# Antibody Fv variants against CyaY

The target was the iron-sulfur cluster assembly protein CyaY from Photobacterium profundum.

Target sequence: MMNDTEFHKLVDHALMIIEEGIDESGADIESETTGNVLTLEFENRSQIVINRQEPLHELWLASKSGGYHFKYNNGEWHCTRSGEEFFALVKRECSVHAGETVDWS

Starting Fv, numbered sequentially along its heavy (H:) and light (L:) chains: VH: QVQLQESGPGLVKPSQTLSLTCSFSGFSLSTSGVGMGWIRQPSGKGLEWLAHITYDGDTYYNPSLKSRLTISKDTSKNQVSLKITSVTAADTAVYFCARLLDETPSFDSWGQGTLVTVSS VL: DIQMTQSTSSLSASVGDRVTITCRASQSISFLLNWYQQKPGKAVKLLIYWADTLESGVPSRFSGSGSGTDYTLTISSLQQEDFATYFCQQSLSISATFGQGTKLEIK

The predicted pose of the binder on its target:
Amino acid sequence: MMNDTEFHKLVDHALMIIEEGIDESGADIESETTGNVLTLEFENRSQIVINRQEPLHELWLASKSGGYHFKYNNGEWHCTRSGEEFFALVKRECSVHAGETVDWS
Amino acid sequence: QVQLQESGPGLVKPSQTLSLTCSFSGFSLSTSGVGMGWIRQPSGKGLEWLAHITYDGDTYYNPSLKSRLTISKDTSKNQVSLKITSVTAADTAVYFCARLLDETPSFDSWGQGTLVTVSS
Amino acid sequence: DIQMTQSTSSLSASVGDRVTITCRASQSISFLLNWYQQKPGKAVKLLIYWADTLESGVPSRFSGSGSGTDYTLTISSLQQEDFATYFCQQSLSISATFGQGTKLEIK
């Protein structure tokens, strides 16, 4: 069972991977972290908001096109509805909002 | 047509357990991304979220009240219930149930509310 | 917890007026803000979600705007049926919090 400190460390690491991955991709995406929330803003002014919910130990991702919740299991974050892996979903949503392929290693 | 209706005891004595039921129609609480919440409003005051329960049975509680609250659902009866233990005068309020849509996220449909008074 | 403040508790206006109601969050809520309308004896009605998206069936005279900590609800030409109390609510946190409400009264 994960405690709150472990949860925050796992989330901080995940958000860092996204920020570094976006930089590596070269896509025109502005990222900003305020109050433990990562906001991605695209050239078309759309946004993706990535937040954490400490009581649930969940990552949440939201945009005007929909919301997704993720739980940590077996070393990965997976969507509670679909089972989709978190970074795969982030890359896909970023690609949709950017209008170009957004990828990183 | 989405409809929600709260029912409750009207009057409860201090230290007793307050039981509330929300009966609903026009949607299924088994639908992915759907939940039901309870919000209360003391006279002349703002709205306070209490709890909600999701389609998959997960429950969420206001941290300041968590030890006193229990939310449950009966999907076969289209009902969601809230219990509040050890009530005091501070629990006097109008109690609303509302449908939560995860994807917006928002409380998109509300009942009319039911008044509960805690008095000796 | 995220505190939501509606600095004006009561506002008087006439039919046809343009009305603006403000809401401030204690921290950035990244557009995750909803507006609700409450009339005595009636169910609360969702007007706007995601700061600026109108709920289905809500008249186009209602609009929302804002970012970060500061958000507004605007009624472009007030109608008789718009006299009500309006609440903002943040949906960034699972622990939803509401503003205290702004009562819009007929002048």

Every structure and binding outcome described here came from computation, not from measurement.

## The CDR3 loops and target Leu56

Trial 1, H:p.Glu103Tyr + L:p.Thr53Glu + L:p.Leu92Glu, was predicted to bind far worse than the starting design, which remained the template, or running best. No reliable pose emerged. L:Leu92 had rested against target Val37 and Asn51, where a carboxylate may have been costly to bury, although the three mutations were not separated.

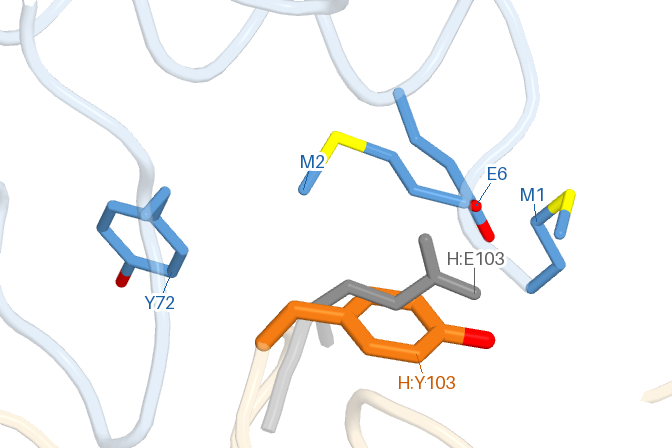
H:p.Glu103Tyr near target Met1, Met2, Glu6 and Tyr72, with the old binder overlaid on the new pose (old side chain gray, new orange, target blue). Each close-up shows one of several predicted models, with close polar atoms joined by dashes; the description keeps to bonds found in a majority of the models.

Trial 2, H:p.Asp102Asn + H:p.Glu103Arg + L:p.Ile94Asp, was predicted to bind far worse and could not be placed with confidence. It removed the charge that paired H:Asp102 with target Arg81 and the hydrocarbon with which L:Ile94 covered target Leu56 and Trp60. Either loss could have mattered.

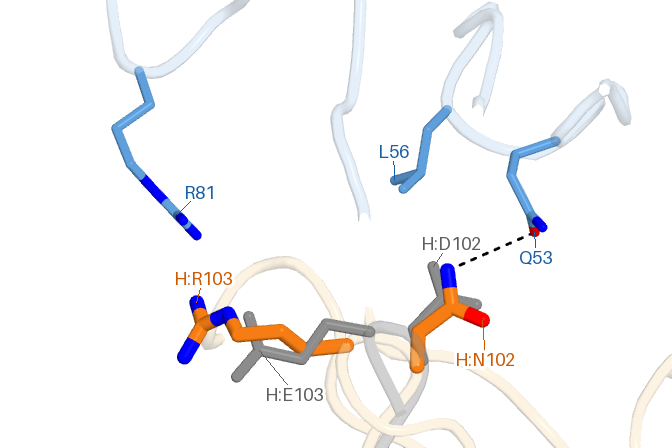
H:p.Asp102Asn + H:p.Glu103Arg with target Gln53, Leu56 and Arg81, the old binder overlaid on the new pose.

Trial 3, H:p.Tyr60Ala + L:p.Ile94Leu, was predicted to bind far better and became the template. In CDR-H2, H:Ala60 gave up the tyrosine's contact with target Leu56, while H:Asp58 reached that leucine and formed a salt bridge with target Lys71. L:Leu94 kept its backbone hydrogen bond to target Gln53 and extended its packing to Gln53 and Pro55. Removing the ring may have let both loops settle, but neither mutation was tested alone.

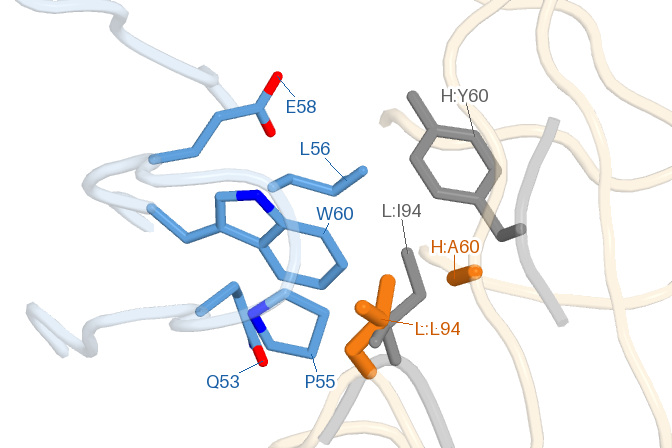
H:p.Tyr60Ala + L:p.Ile94Leu beside target Gln53, Pro55, Leu56, Glu58 and Trp60.

In trial 4, H:p.Asp102Tyr + L:p.Ser93Leu left predicted binding about the same, and the template stood. H:Tyr102 lost the salt bridge to target Arg81 but lay against Trp60 as well as His69, so aromatic packing may have offset the missing charge pair. L:Leu93 only grazed the target.

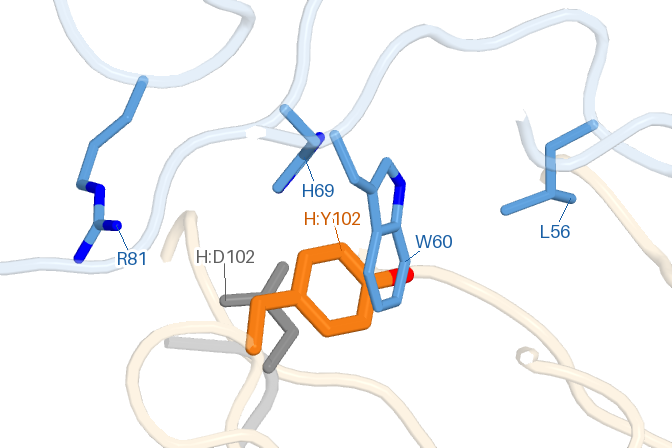
H:p.Asp102Tyr among target Leu56, Trp60, His69 and Arg81.

## The CDR1 loops and their neighbours

Trial 5 combined H:p.Leu29Phe + H:p.Gly33Asp + L:p.Ser30Ala + L:p.Phe31Tyr and was predicted to bind far worse. L:Phe31 had spanned target Gln47, Ala62, Ser63 and Lys64, whereas tyrosine kept only Gln47, hydrogen-bonding to it as L:Ser30 had. H:Asp33 gained a salt bridge to target Arg81 while H:Asp102 lost its own, suggesting an exchange of partners with little net benefit.

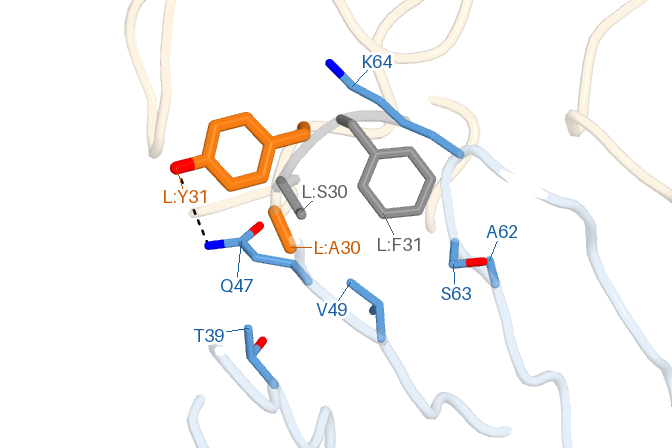
L:p.Ser30Ala + L:p.Phe31Tyr with target Thr39, Gln47, Val49 and Ala62 to Lys64.

With H:p.Ser32Gln + H:p.Gly33Tyr + L:p.Phe31His, trial 6 was predicted to bind far worse. H:Tyr33 made new hydrogen bonds to target His69 and Thr80, but H:Gln32 left target Arg81, and L:His31 traded the phenylalanine's broad packing for a hydrogen bond to target Gln47. The added polar contacts apparently did not make up for the losses.

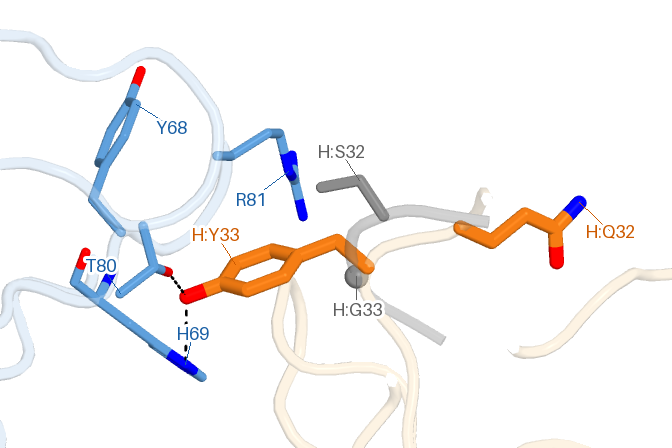
H:p.Ser32Gln + H:p.Gly33Tyr near target Tyr68, His69, Thr80 and Arg81.

Trial 7, H:p.Glu103Ser + L:p.Leu94Ile, was predicted to bind far worse. H:Ser103 only brushed target Gly67, where glutamate had packed, and L:Ile94 touched the same residues as leucine. Elsewhere, H:Asp58 left target Leu56 and L:Ser30 lost its hydrogen bond to target Gln47. These small shifts did not readily explain so large a drop.

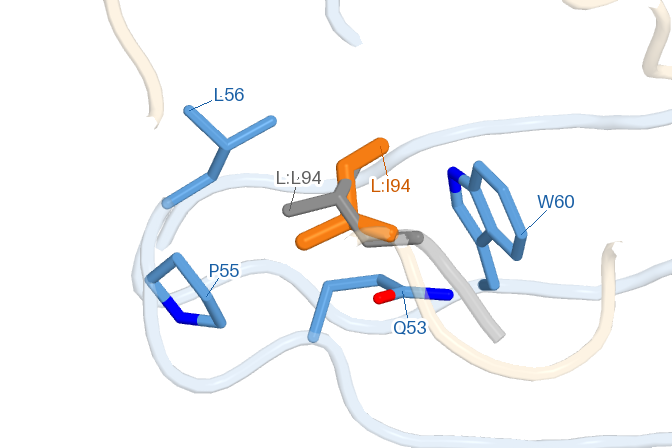
L:p.Leu94Ile beside target Gln53, Pro55, Leu56 and Trp60.

For trial 8, H:p.Glu103His + L:p.Leu92Asn, binding was predicted to be far worse, with no dependable pose. Asparagine could in principle keep L:Leu92's backbone hydrogen bonds to target Asn51 and Gln53, but would be a poorer partner for Val37. As in trial 1, H:Glu103 changed too, leaving the cause uncertain.

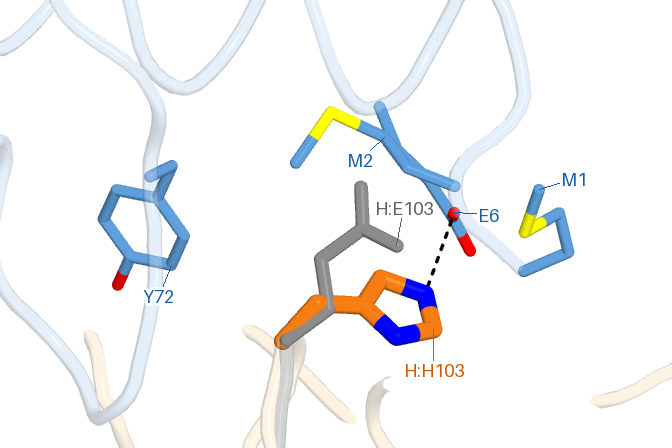
H:p.Glu103His near target Met1, Met2, Glu6 and Tyr72, the old binder overlaid on the new pose.

Trial 9 introduced H:p.Thr59Ile + L:p.Phe31Asp + L:p.Trp50Tyr and was predicted to bind far worse. L:Tyr50 in CDR-L2 hydrogen-bonded to the backbone of target Ala62 and Ser63, but L:Asp31 retained only a faint contact with target Gln47, and the salt bridge from H:Asp102 to target Arg81 disappeared. A short, charged side chain was probably a poor substitute for the phenyl ring.

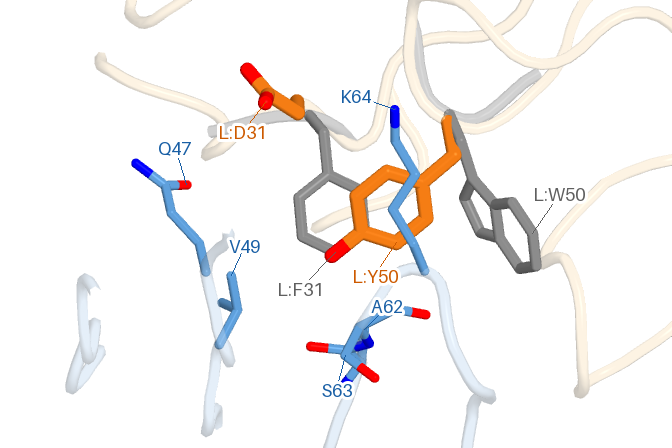
L:p.Phe31Asp + L:p.Trp50Tyr with target Gln47, Val49 and Ala62 to Lys64.

Trial 10, L:p.Phe31Asn + L:p.Asp52Phe + L:p.Leu94Asn, was predicted to bind far worse and yielded no trustworthy complex. Two hydrophobic contact residues became small amides, and the acid that had paired with target Lys64 was removed. Their separate costs could not be told apart.

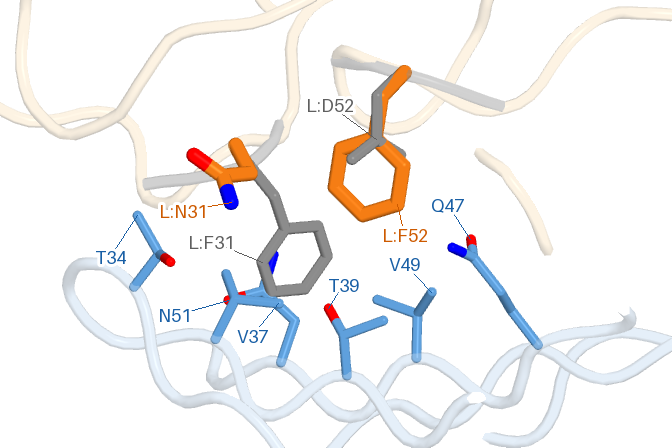
L:p.Phe31Asn + L:p.Asp52Phe with target Val37, Thr39, Gln47 and Val49, the old binder overlaid on the new pose.

## The target's strands and its Thr80–Arg81 loop

Trial 11, H:p.Glu103Ser + L:p.Ser30Tyr + L:p.Leu94Ile, was predicted to bind better, and all three mutations entered the template. Where L:Ser30 had hydrogen-bonded to target Gln47, L:Tyr30 lay across Val37, Thr39 and Val49. H:Ser103 formed a backbone-to-backbone hydrogen bond with target Gly67. Only the tyrosine distinguished this variant from trial 7, so it earned the credit in this background, probably because its ring covered a largely nonpolar strand surface.

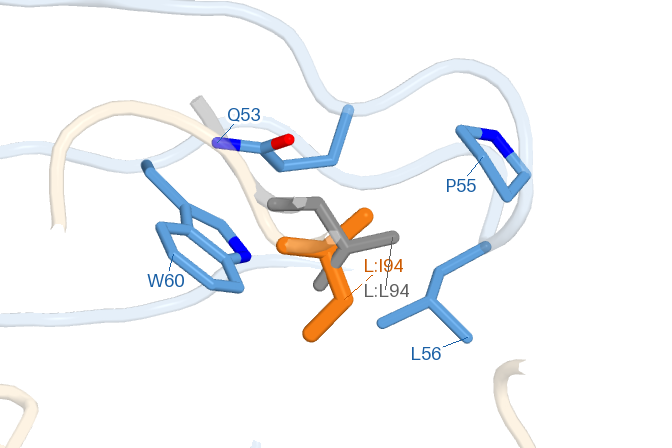
L:p.Leu94Ile among target Gln53, Pro55, Leu56 and Trp60.

In trial 12, the variant H:p.Ser32Trp + H:p.Gly33Trp was predicted to bind far worse. Both indoles reached target Arg81, but hydrogen bonds from H:Tyr55 to target Thr80 and from H:Asp102 to target His69 were lost. The added bulk, or the loss of a flexible glycine, may have disturbed the neighbouring loops.

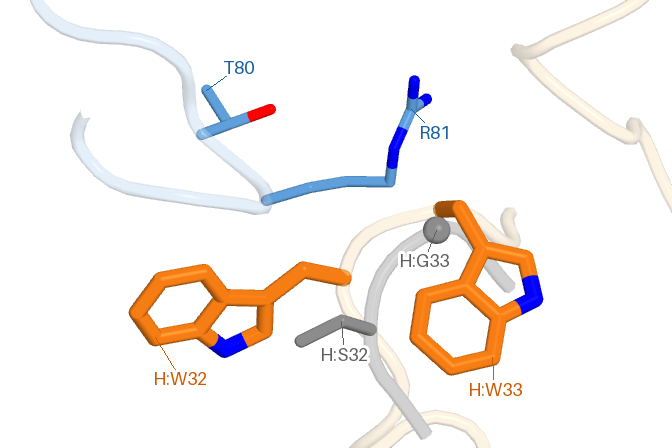
H:p.Ser32Trp + H:p.Gly33Trp beside target Thr80 and Arg81.

Trial 13, H:p.Thr59Val + L:p.Trp50Ser + L:p.Ile94Leu, was predicted to bind worse, though with some doubt, and was not kept. L:Ser50 still met target Lys64, L:Leu94 matched the isoleucine's contacts, and H:Val59 stayed marginal. Beyond a lost hydrogen bond between the H:Asp102 backbone and target His69, the contacts offered little explanation.

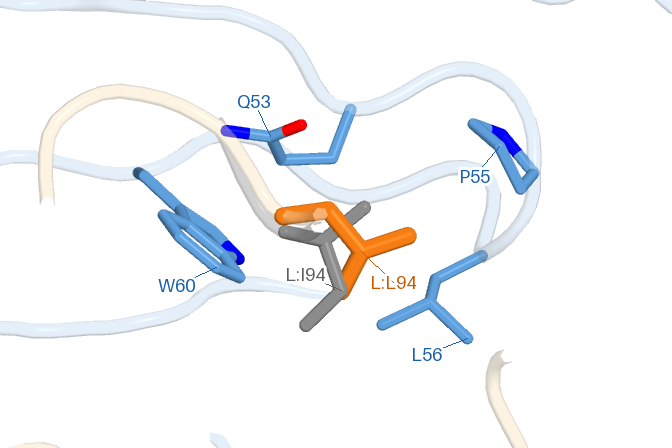
L:p.Ile94Leu with target Gln53, Pro55, Leu56 and Trp60.

Trial 14 carried H:p.Tyr55Trp + H:p.Thr104Gln + L:p.Tyr30Ser + L:p.Ile94Leu and was predicted to bind far worse. L:Ser30 only skimmed the strands that tyrosine had covered, the likeliest cause given trials 7 and 11. H:Trp55 exchanged a hydrogen bond to the target Thr80 backbone for packing against Thr80 and Arg81, while H:Gln104 made no lasting contact.

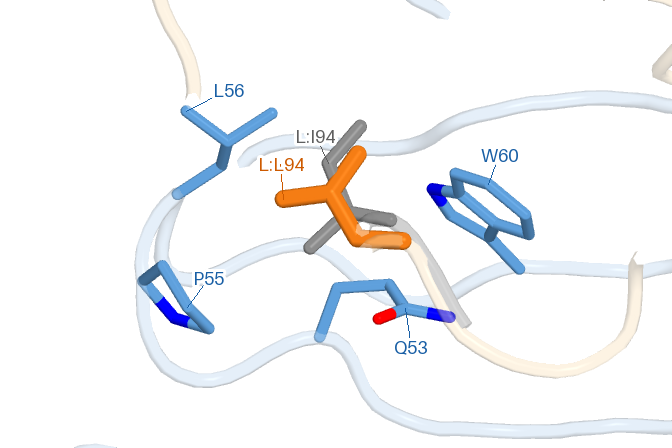
L:p.Ile94Leu near target Gln53, Pro55, Leu56 and Trp60.

With L:p.Tyr30Ile + L:p.Phe31Gln, trial 15 was predicted to bind far worse. L:Ile30 still met target Val37 and Val49 but missed Thr39, and L:Gln31 lost the packing against target Val49 and Ala62 to Lys64. This broad surface seemed to suit two adjacent rings better than a branched hydrocarbon and an amide.

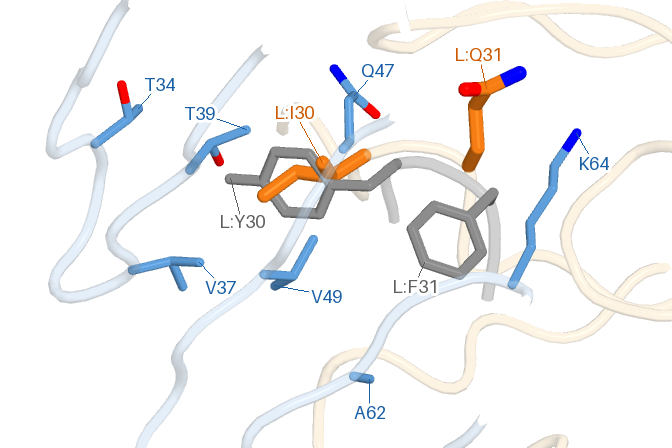
L:p.Tyr30Ile + L:p.Phe31Gln with target Val37, Thr39, Gln47, Val49, Ala62 and Lys64.

Trial 16, L:p.Tyr30Gly + L:p.Phe31Asn + L:p.Ile94Asp, was predicted to bind far worse, and its placement on the target was unresolved. It stripped both rings from CDR-L1 and put a charge at the position that had faced target Pro55, Leu56 and Trp60, presumably undermining two hydrophobic patches at once.

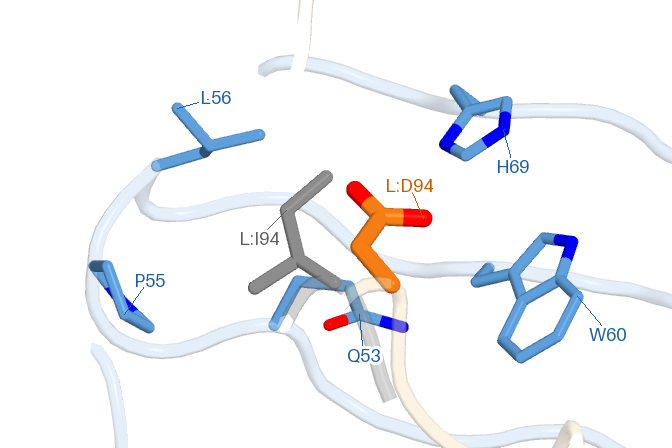
L:p.Ile94Asp with target Gln53, Pro55, Leu56, Trp60 and His69.

## Around target Pro55, Trp60 and His69

Trial 17, H:p.Tyr55Trp + H:p.Ala60Val + H:p.Pro105Glu + L:p.Ser91Ala, was predicted to bind slightly better and became the template. H:Val60 reached target Pro55 and Leu56, where alanine had made no lasting contact. H:Glu105 stayed against target Trp60 and added a hydrogen bond to His69. H:Trp55 leaned on target Thr80 in place of a hydrogen bond, L:Ala91 remained peripheral, and L:Ile94 lost its packing against target Trp60. The small gain could not be assigned to any one mutation.

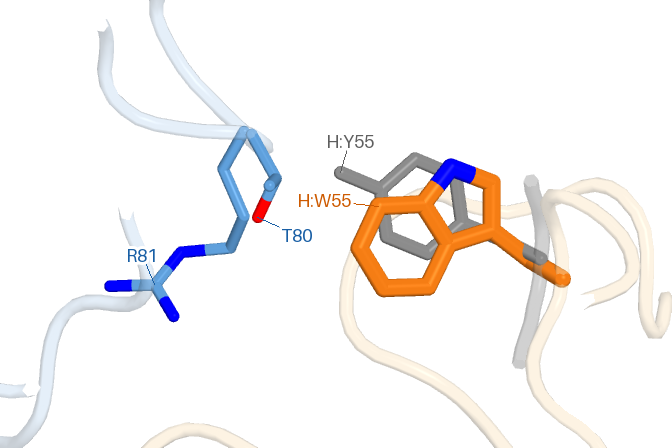
H:p.Tyr55Trp beside target Thr80 and Arg81.

For trial 18, H:p.Asp102Asn + L:p.Leu92Tyr, the prediction was worse binding. H:Asn102 hydrogen-bonded to target His69 and Arg81 but could not form the salt bridge. L:Tyr92 gained contact with target Val37, while H:Val60, H:Ser103 and H:Glu105 lost interactions with target Pro55, Gly67 and Trp60, respectively. Those losses may have outweighed the new contacts.

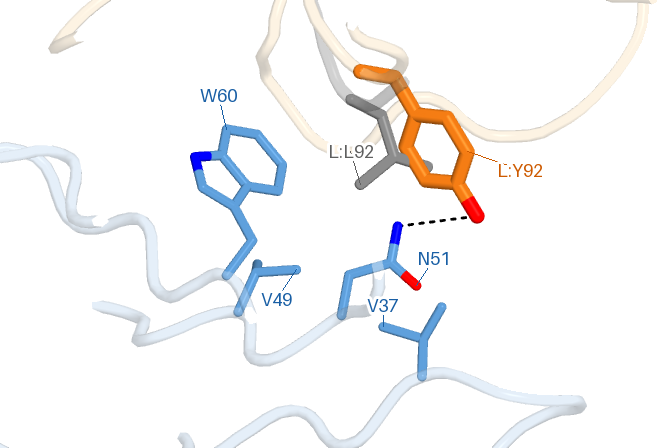
L:p.Leu92Tyr among target Val37, Val49, Asn51 and Trp60.

Trial 19, H:p.Thr59Ile + H:p.Glu105Ser + L:p.Ser93Thr + L:p.Ile94Thr, was predicted to bind about as well as the template and was not adopted. H:Ser105 lost the hydrogen bond to target His69, and L:Thr94 held on to target Gln53 but no longer covered Pro55 or Leu56. The contacts did not explain why these losses cost so little.

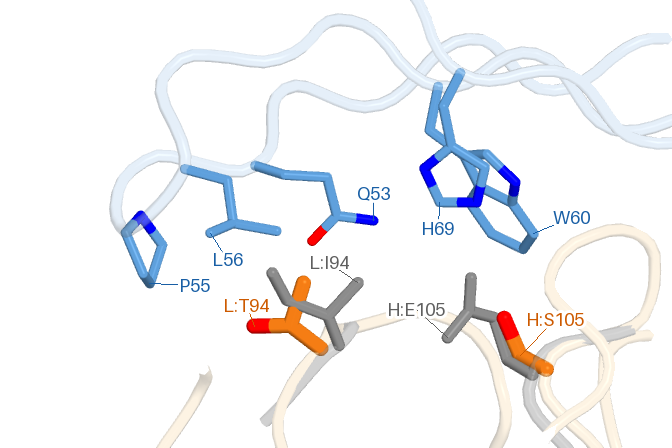
H:p.Glu105Ser + L:p.Ile94Thr with target Gln53, Pro55, Leu56, Trp60 and His69.

## The whole interface

The trial 17 design ranked highest and was predicted to bind far better than the start. It differed by H:p.Tyr55Trp + H:p.Tyr60Val + H:p.Glu103Ser + H:p.Pro105Glu + L:p.Ser30Tyr + L:p.Ser91Ala.

Final Fv: VH: QVQLQESGPGLVKPSQTLSLTCSFSGFSLSTSGVGMGWIRQPSGKGLEWLAHITWDGDTVYNPSLKSRLTISKDTSKNQVSLKITSVTAADTAVYFCARLLDSTESFDSWGQGTLVTVSS VL: DIQMTQSTSSLSASVGDRVTITCRASQSIYFLLNWYQQKPGKAVKLLIYWADTLESGVPSRFSGSGSGTDYTLTISSLQQEDFATYFCQQALSISATFGQGTKLEIK

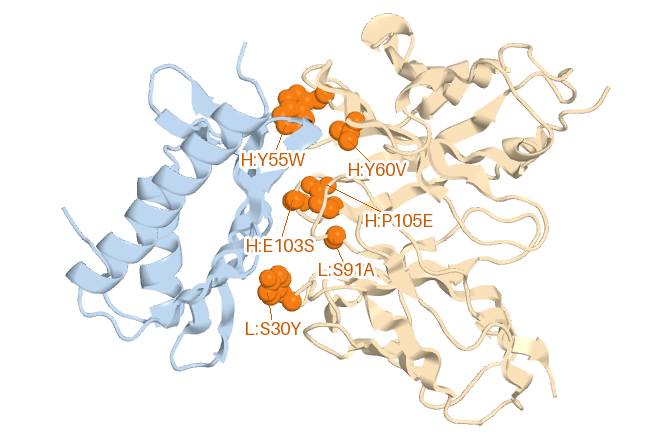
The final complex, with the target pale blue, the binder pale orange and side chains that differ from the start as orange spheres.

On the target's strands, the predictions favored aromatic cover from CDR-L1. L:Tyr30, over target Val37, Thr39 and Val49, had the clearest individual support. Every variant that replaced its neighbour L:Phe31 fared far worse, although each carried other mutations too. L:Leu32 and L:Trp50 extended this cover to target Trp60 and Ala62.

In CDR-L3, they favored aliphatic side chains on a backbone hydrogen-bonded to target Asn51 and Gln53: L:Leu92, together with L:Ile94 or L:Leu94 against target Pro55 and Leu56. L:Thr94 was tolerated in one combination. Beside that patch, the higher-ranked designs carried a compact H:Ala60 or H:Val60.

Around target Gly67, His69 and Arg81, the favored design was more polar, using the H:Ser103 backbone, H:Glu105 and H:Asp102, though each acid was replaced in one variant without a clear predicted cost. H:Asp58 paired with target Lys71, and H:Trp55 covered target Thr80.

On the evidence of combined mutations, the predictions favored avoiding acids or asparagine in place of L:Leu92 and L:Ile94, larger residues in place of H:Gly33, and any trade of the CDR-L1 rings' packing for extra hydrogen bonds.